# Reading a minibinder's interface with a UbiC-associated domain

The starting design is a 69-residue minibinder that lays its first strand along a strand of its target, the UbiC transcription regulator-associated domain-containing protein of Cupriavidus pauculus. Every structure and effect here is predicted; none is measured.

Target: MIEQTVGVTVGDIKQTIGATTIRGDMARRLLVEPGVAGLKINRTYLDDAKKPLLITANTYPADKVRFTFWMHRAPKSG

Starting design: MRRVLRQVVPVWLAPDLPFLIVDAFGVPLVVPLRRDGPRVRPVEPRPGVRVRLERRPDGYFAEVEVEEA

Predicted starting complex, target first:
């Protein structure tokens, strides 16, 4: 629980996931060859008043990580 | 047999004690950031998590290494 661990109240978390190509300085920091595929996850953490607390942009080599989630069919009417 | 996941996290920090969310092989893991005067230091949550913060004009740049538990 983020709130219990860091002592702040987190409301919504906005997350965007995209593909990227890892080059240059990023490739050096990730210890990968330039040109390998990467996964970029952007997150904006909002407080309960919708004010941004923290903005991050995580980058990973695509062959080192998987993210799995379930999706349900369309919401029920009524 | 242990796998290691490296990730790079540019961070915009709020004035209060913020945090990072890092990824540990499909599981989110919170890394608290403790303010120590003018410095901000990561609190590594378990063995096998290493965090290096590089100060930037608009925040921090984090390099994170996570060993599989």
């Amino acid at each position: 629980m983020i709130e219990q661990t860091v002592g702040v109240t987190v409301g919504d978390i906005k997350q965007t996931i995209g593909a990227t190509t890892i080059r240059g300085d990023m490739a050096r920091r990730l210890l990968v060859e330039p040109g390998v595929a990467g996964l970029k996850i952007n997150r904006t953490y909002l407080d309960d008043a919708k004010k941004p607390l923290l903005i991050t942009a995580n980058t990973y080599p695509a062959d080192k990580v998987r993210f799995t989630f379930w999706m349900h069919r369309a919401p029920k009417s009524g | 047999m242990r796998r290691v996941l490296r990730q790079v996290v540019p961070v915009w920090l709020a004035p209060d004690l913020p945090f990072l969310i890092v990824d540990a092989f499909g599981v989110p893991l919170v890394v608290p950031l403790r303010r120590d005067g003018p410095r901000v230091r990561p609190v590594e949550p378990r063995p096998g998590v290493r965090v290096r913060l590089e100060r930037r004009p608009d925040g921090y740049f984090a390099e994170v290494e996570v060993e599989e538990a």

Binder Val8, Pro10, Trp12 and Ala14 form backbone hydrogen bonds with target Thr59, Ala57, Ile55 and Leu53. The binder's second strand contributes Phe19 and Ile21 to hydrophobic packing, while its fifth and sixth strands face the target's helical Arg29. Each mutant is made from, and compared with, the best design so far, called the template. All substitutions are in the binder.

## p.Glu63Asp

Problem: Does p.Glu63Asp give better predicted affinity than the template has?

Solution: Yes, better predicted affinity. On strand 6, Glu63 packs against target Arg29 and forms a salt bridge with it. The shorter Asp makes no steady contact, and binder Leu5 and Arg6 lose some packing, so the contacts do not explain the gain. This mutant becomes the template.

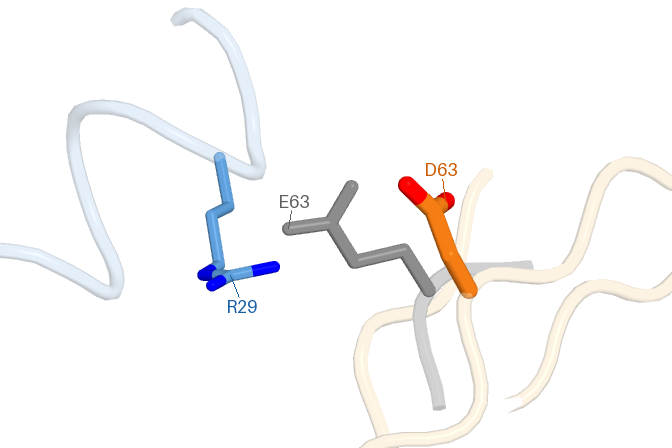
p.Glu63Asp beside target Arg29, with the old side chain gray, the new one orange and target residues blue. In every panel, a dashed line is a polar contact in that particular model; only those that persist from model to model count as bonds in the text.

## p.Gln7Phe and p.Ile21Thr

Problem: How would p.Gln7Phe with p.Ile21Thr change the modelled interaction?

Solution: It would greatly weaken it. Gln7, on strand 1, hydrogen-bonds to target Asn58 and rests on Tyr60; Ile21 packs against target Tyr45 and Leu54. The mutant has no reliable pose. Added bulk at 7 or lost hydrophobic surface at 21 could be responsible.

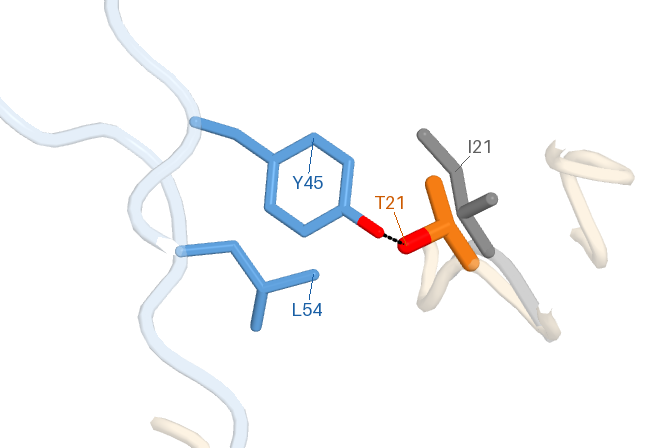
p.Ile21Thr with target Tyr45 and Leu54.

## p.Phe19Leu and p.Asp23Trp

Problem: Which is predicted to bind more strongly, the template or p.Phe19Leu with p.Asp23Trp?

Solution: The template, by far. Its Phe19 covers target Thr5, Val8 and Val10, and its Asp23, also on strand 2, hydrogen-bonds to target Tyr60 and touches Phe67. The mutant cannot be placed confidently. Trp may be too large here, but the two effects cannot be separated.

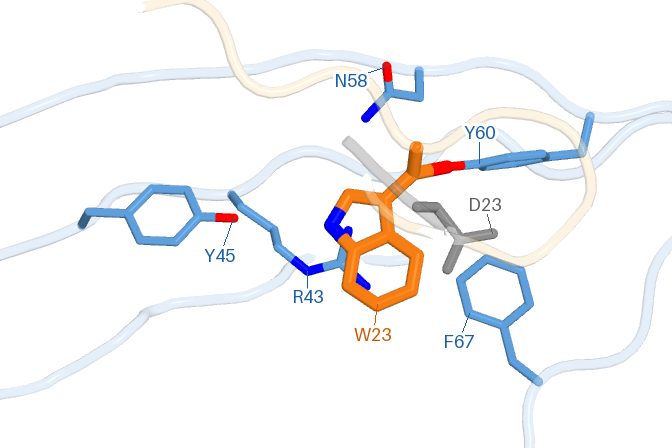
p.Asp23Trp with target Arg43, Tyr60 and Phe67.

## p.Phe19Arg

Problem: How would you describe the predicted impact of p.Phe19Arg on binding?

Solution: Strongly negative, most likely. A charged side chain replaces the ring lying on target Thr5, Val8 and Val10, and no dependable pose remains. This largely nonpolar patch probably cannot compensate a charge for the water it displaces.

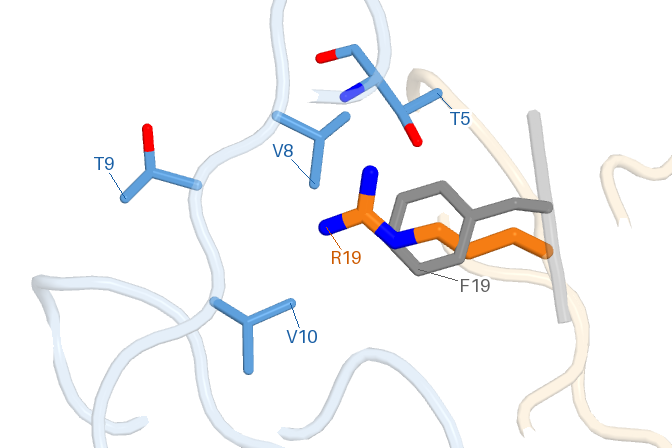
p.Phe19Arg, overlaid on the template's pose, with target Thr5, Val8 and Val10.

## p.Leu20Phe

Problem: Is p.Leu20Phe a weaker or stronger predicted partner for the target?

Solution: Much weaker, it appears. Leu20, on strand 2, only grazes target Leu54, yet with Phe the binder's placement becomes uncertain. So slight a contact explains little; the ring may disturb the binder's own packing.

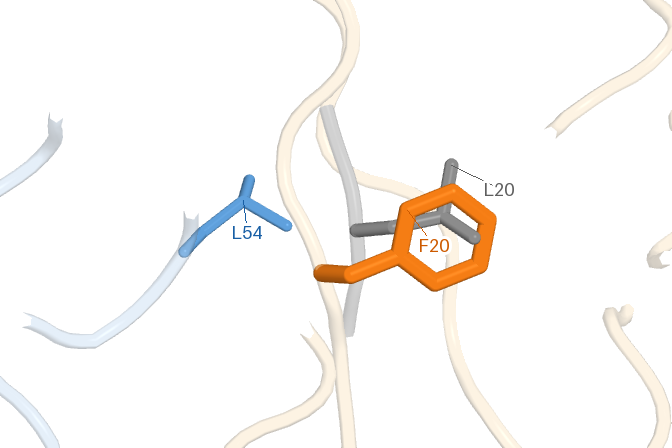
p.Leu20Phe, overlaid on the template's pose, near target Leu54.

## p.Leu5Met

Problem: Does p.Leu5Met improve on the template's predicted affinity?

Solution: No, predicted affinity is poorer. Leu5, on strand 1, packs against target Tyr60, whereas Met finds no steady contact. Binder Arg6 also loses its hydrogen bond to the backbone of target Arg29. The more flexible Met may hold this end of the strand less firmly.

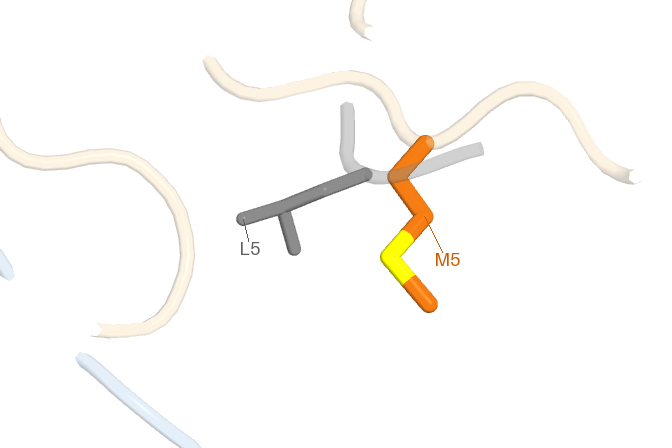
p.Leu5Met, with the template overlaid on the mutant's pose and no target residue close enough to draw.

## p.Pro18Met and p.Glu54Ser

Problem: What would p.Pro18Met with p.Glu54Ser do to the modelled interaction?

Solution: It would weaken it severely. Pro18, in a loop, touches target Val8, and Glu54, on strand 5, forms a salt bridge with target Arg29. No convincing pose emerges. Either a loosened loop or the missing charge could account for that.

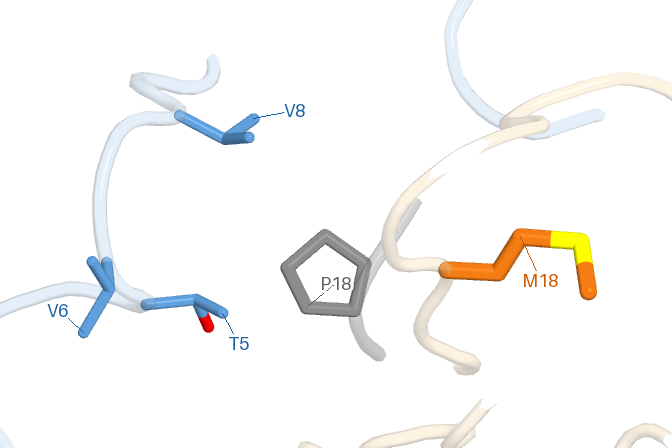
p.Pro18Met, overlaid on the template's pose, with target Thr5, Val6 and Val8.

## p.Leu5Val and p.Ile21Phe

Problem: Rank p.Leu5Val with p.Ile21Phe against the template: which has stronger predicted binding?

Solution: The template, by a wide margin. Both sites stay hydrophobic, but the mutant's position is unresolved. Val may fall short of Leu5's partner, target Tyr60, or Phe may crowd Ile21's partners, target Tyr45 and Leu54.

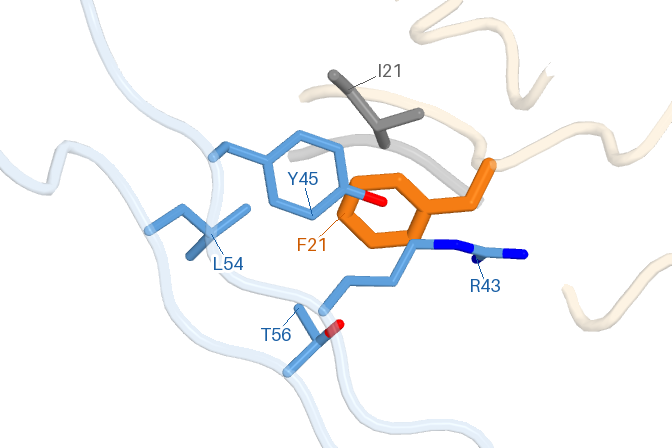
p.Ile21Phe with target Tyr45, Leu54 and Thr56.

## p.Ile21Asn and p.Asp23Glu

Problem: What impact on binding is expected from p.Ile21Asn with p.Asp23Glu?

Solution: Very negative, most likely. Asn puts a polar amide where Ile meets target Tyr45 and Leu54, while Glu lengthens the acid beside target Tyr60 and Phe67. There is no trustworthy pose. Ile21 looks important, although it is never changed alone.

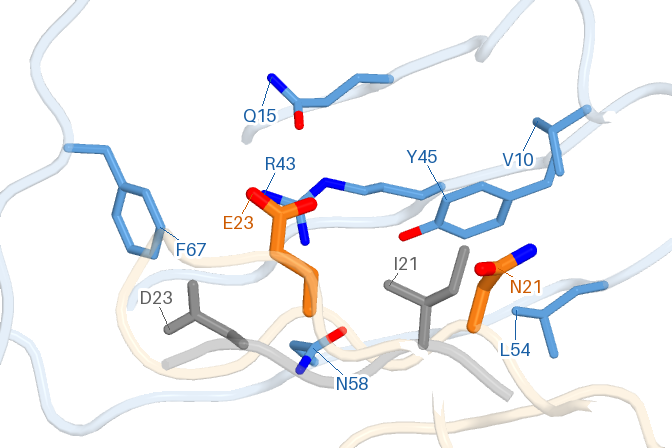
p.Ile21Asn and p.Asp23Glu, overlaid on the template's pose, with target Tyr45, Leu54 and Phe67.

## p.Leu20Tyr

Problem: Does p.Leu20Tyr make a weaker or stronger partner in the model?

Solution: Far weaker, it appears. Leu20's light touch on target Leu54 gives way to an uncertain pose, as with Phe. Two such results suggest that the ring, rather than the hydroxyl, is the difficulty.

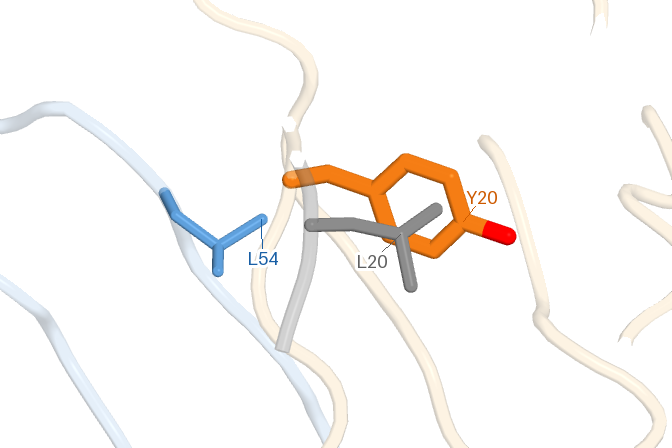
p.Leu20Tyr, overlaid on the template's pose, near target Leu54.

## p.Glu54Phe

Problem: Does p.Glu54Phe give better computed affinity than the template has?

Solution: No, much poorer computed affinity. Phe cannot replace Glu54's salt bridge to target Arg29, and the binder finds no clear placement. Together with the Ser-containing mutant, this suggests that the negative charge matters.

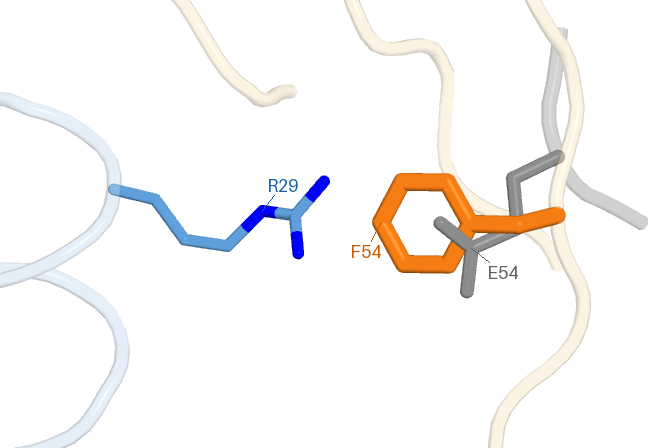
p.Glu54Phe beside target Arg29.

## p.Trp12Phe and p.Asp23Leu

Problem: How would p.Trp12Phe with p.Asp23Leu alter the predicted interaction?

Solution: It would weaken it sharply. Trp12 covers target Pro52, Leu53 and Ile55 at the paired strands, and Phe offers less surface. Leu removes the polar side chain near target Tyr60. The pose is unreliable, and either substitution could be the cause.

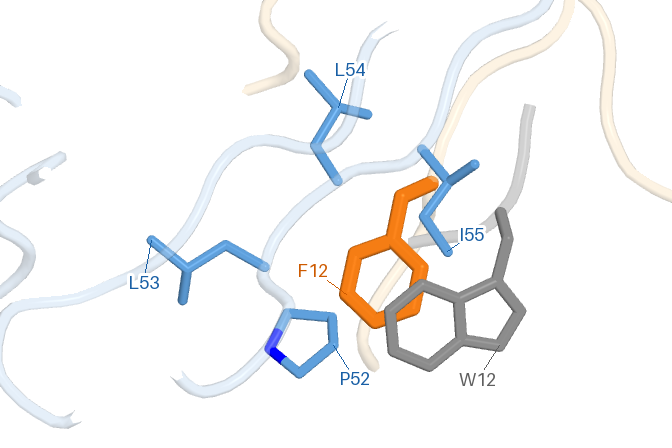
p.Trp12Phe, overlaid on the template's pose, with target Pro52, Leu53 and Ile55.

## p.Ala14Tyr

Problem: Between p.Ala14Tyr and the template, which is expected to bind more strongly?

Solution: The template, by a long way. Ala14, in the loop after strand 1, nestles against target Leu53 and shares a backbone hydrogen bond with it. Tyr yields no credible pose, perhaps because its rigid ring does not fit there.

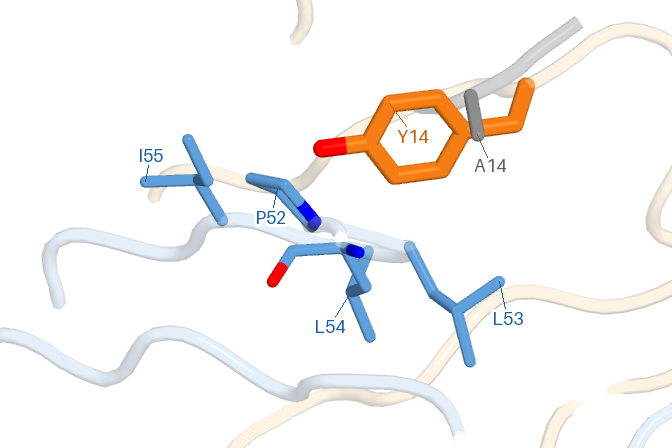
p.Ala14Tyr, overlaid on the template's pose, with target Leu53 and Leu54.

## p.Val9Phe and p.Phe19Tyr

Problem: How would you describe the computed impact of p.Val9Phe with p.Phe19Tyr on binding?

Solution: Heavily negative, most likely. Binder Val9, on strand 1, fits against target Thr56 and Asn58, where Phe may be too bulky. Tyr19 would bring a hydroxyl toward target Val8 and Val10. With no assured pose, neither explanation can be singled out.

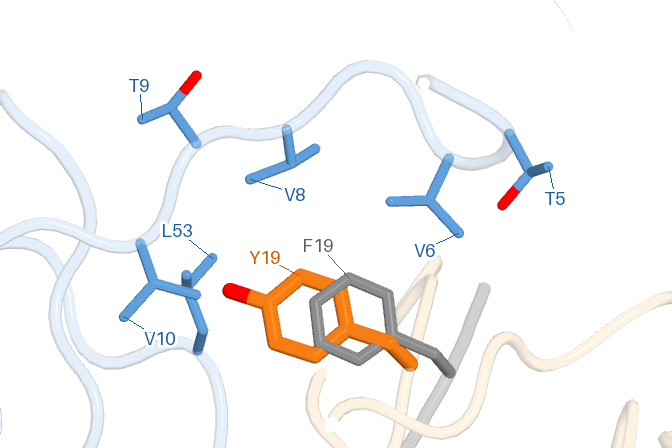
p.Phe19Tyr with target Thr5, Val8 and Val10.

## p.Pro10Asp and p.Asp23Lys

Problem: Is the mutant carrying p.Pro10Asp and p.Asp23Lys a weaker or stronger predicted partner?

Solution: Much stronger, it appears. Asp10 gives up Pro's packing on target Met26 and Ala57 but keeps the backbone hydrogen bond to Ala57. Unlike Pro, it has a backbone NH, which may suit a paired strand. At 23, Asp's hydrogen bond to target Tyr60 gives way to one from Lys's backbone, and Lys packs against target Arg43 despite their like charges. Binder Leu5 gains packing on target Lys64, and Arg6 on target Leu30 and Leu31. Neither substitution can be credited alone, and both enter the template.

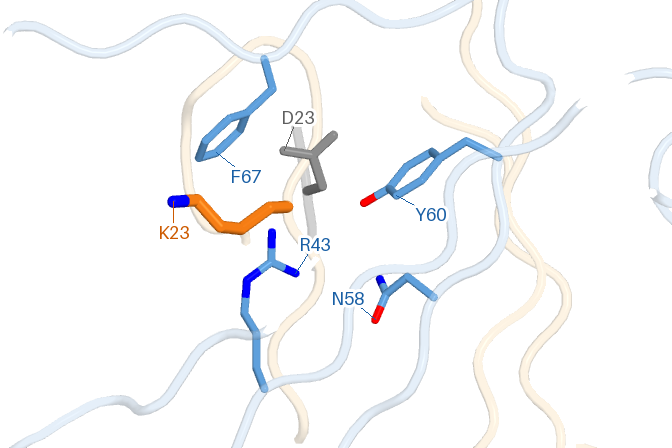
p.Asp23Lys with target Arg43, Tyr60 and Phe67.

## p.Gln7Ala and p.Phe61Arg

Problem: Does p.Gln7Ala with p.Phe61Arg give better predicted affinity than this template has?

Solution: Yes, better predicted affinity. Ala7 loses Gln's hydrogen bonds to target Asn58 and Tyr60 but still packs on Tyr60. On strand 6, Phe61 only brushes target Arg29; Arg packs against it, despite the shared charge, and forms a salt bridge with target Asp25. That bridge may help, though it is not tested separately. Binder Phe19 also gains target Tyr45. Both substitutions are carried forward.

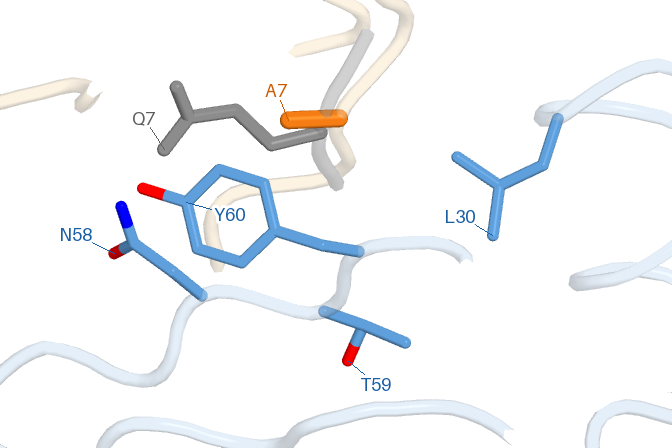
p.Gln7Ala with target Asn58, Thr59 and Tyr60.

## p.Ala14Leu and p.Phe19Leu

Problem: How would p.Ala14Leu with p.Phe19Leu change the modelled interaction?

Solution: It likely wouldn't change it. Ala14 now only skims target Leu53 and Leu54, and Leu14 skims just Leu54. Leu19 keeps Phe's contacts with target Ile2 and Val6 but loses Tyr45 and Leu54. Possibly offsetting this, binder Leu17 reaches target Tyr45, and Asp16 forms a salt bridge with target Lys51. The template stays.

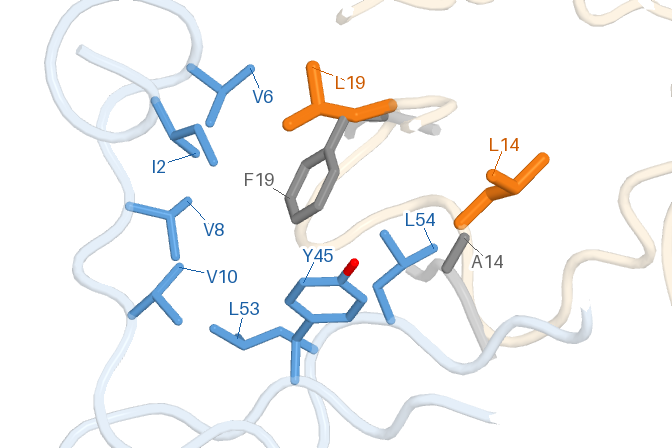
p.Phe19Leu and p.Ala14Leu with target Ile2, Val6, Tyr45 and Leu54.

## What the target asks of a binder

The best design carries p.Gln7Ala, p.Pro10Asp, p.Asp23Lys, p.Phe61Arg and p.Glu63Asp. It has a confidently modelled interface and is predicted to bind far better than the start.

Final design: MRRVLRAVVDVWLAPDLPFLIVKAFGVPLVVPLRRDGPRVRPVEPRPGVRVRLERRPDGYRADVEVEEA

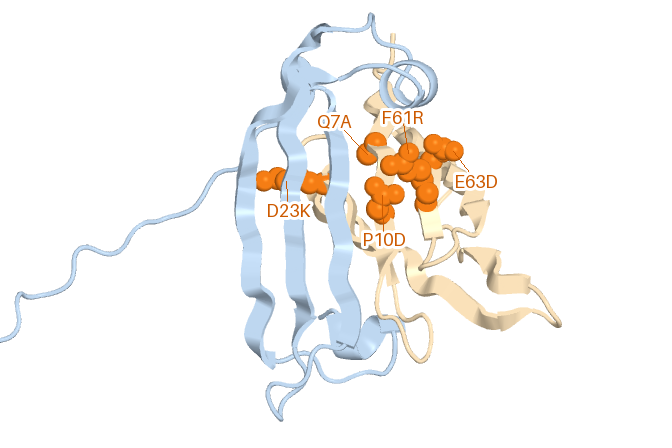
The final complex, target pale blue and binder pale orange, with side chains that differ from the start as orange spheres.

The predictions favor a paired strand, with binder positions 8, 10 and 12 hydrogen-bonded to the backbone of target Thr59, Ala57 and Ile55. Hydrophobic side chains surround it: binder Leu5 on target Tyr60, Trp12 on target Ile55, and Phe19 and Ile21 on target Ile2 and Tyr45. Leu can serve at 19, at least alongside Leu14. Ala7 with Arg61, and Asp10 with Lys23, are supported only as pairs.

Near the target's Asp25 and Arg29, the predictions favor complementary charges: Arg61 for the former, and Glu54 and Asp63 for the latter, with Asp63 making its salt bridge in the final model. They disfavor Met at 5, Tyr at 14, Arg at 19, Phe or Tyr at 20, and losing the acid at 54.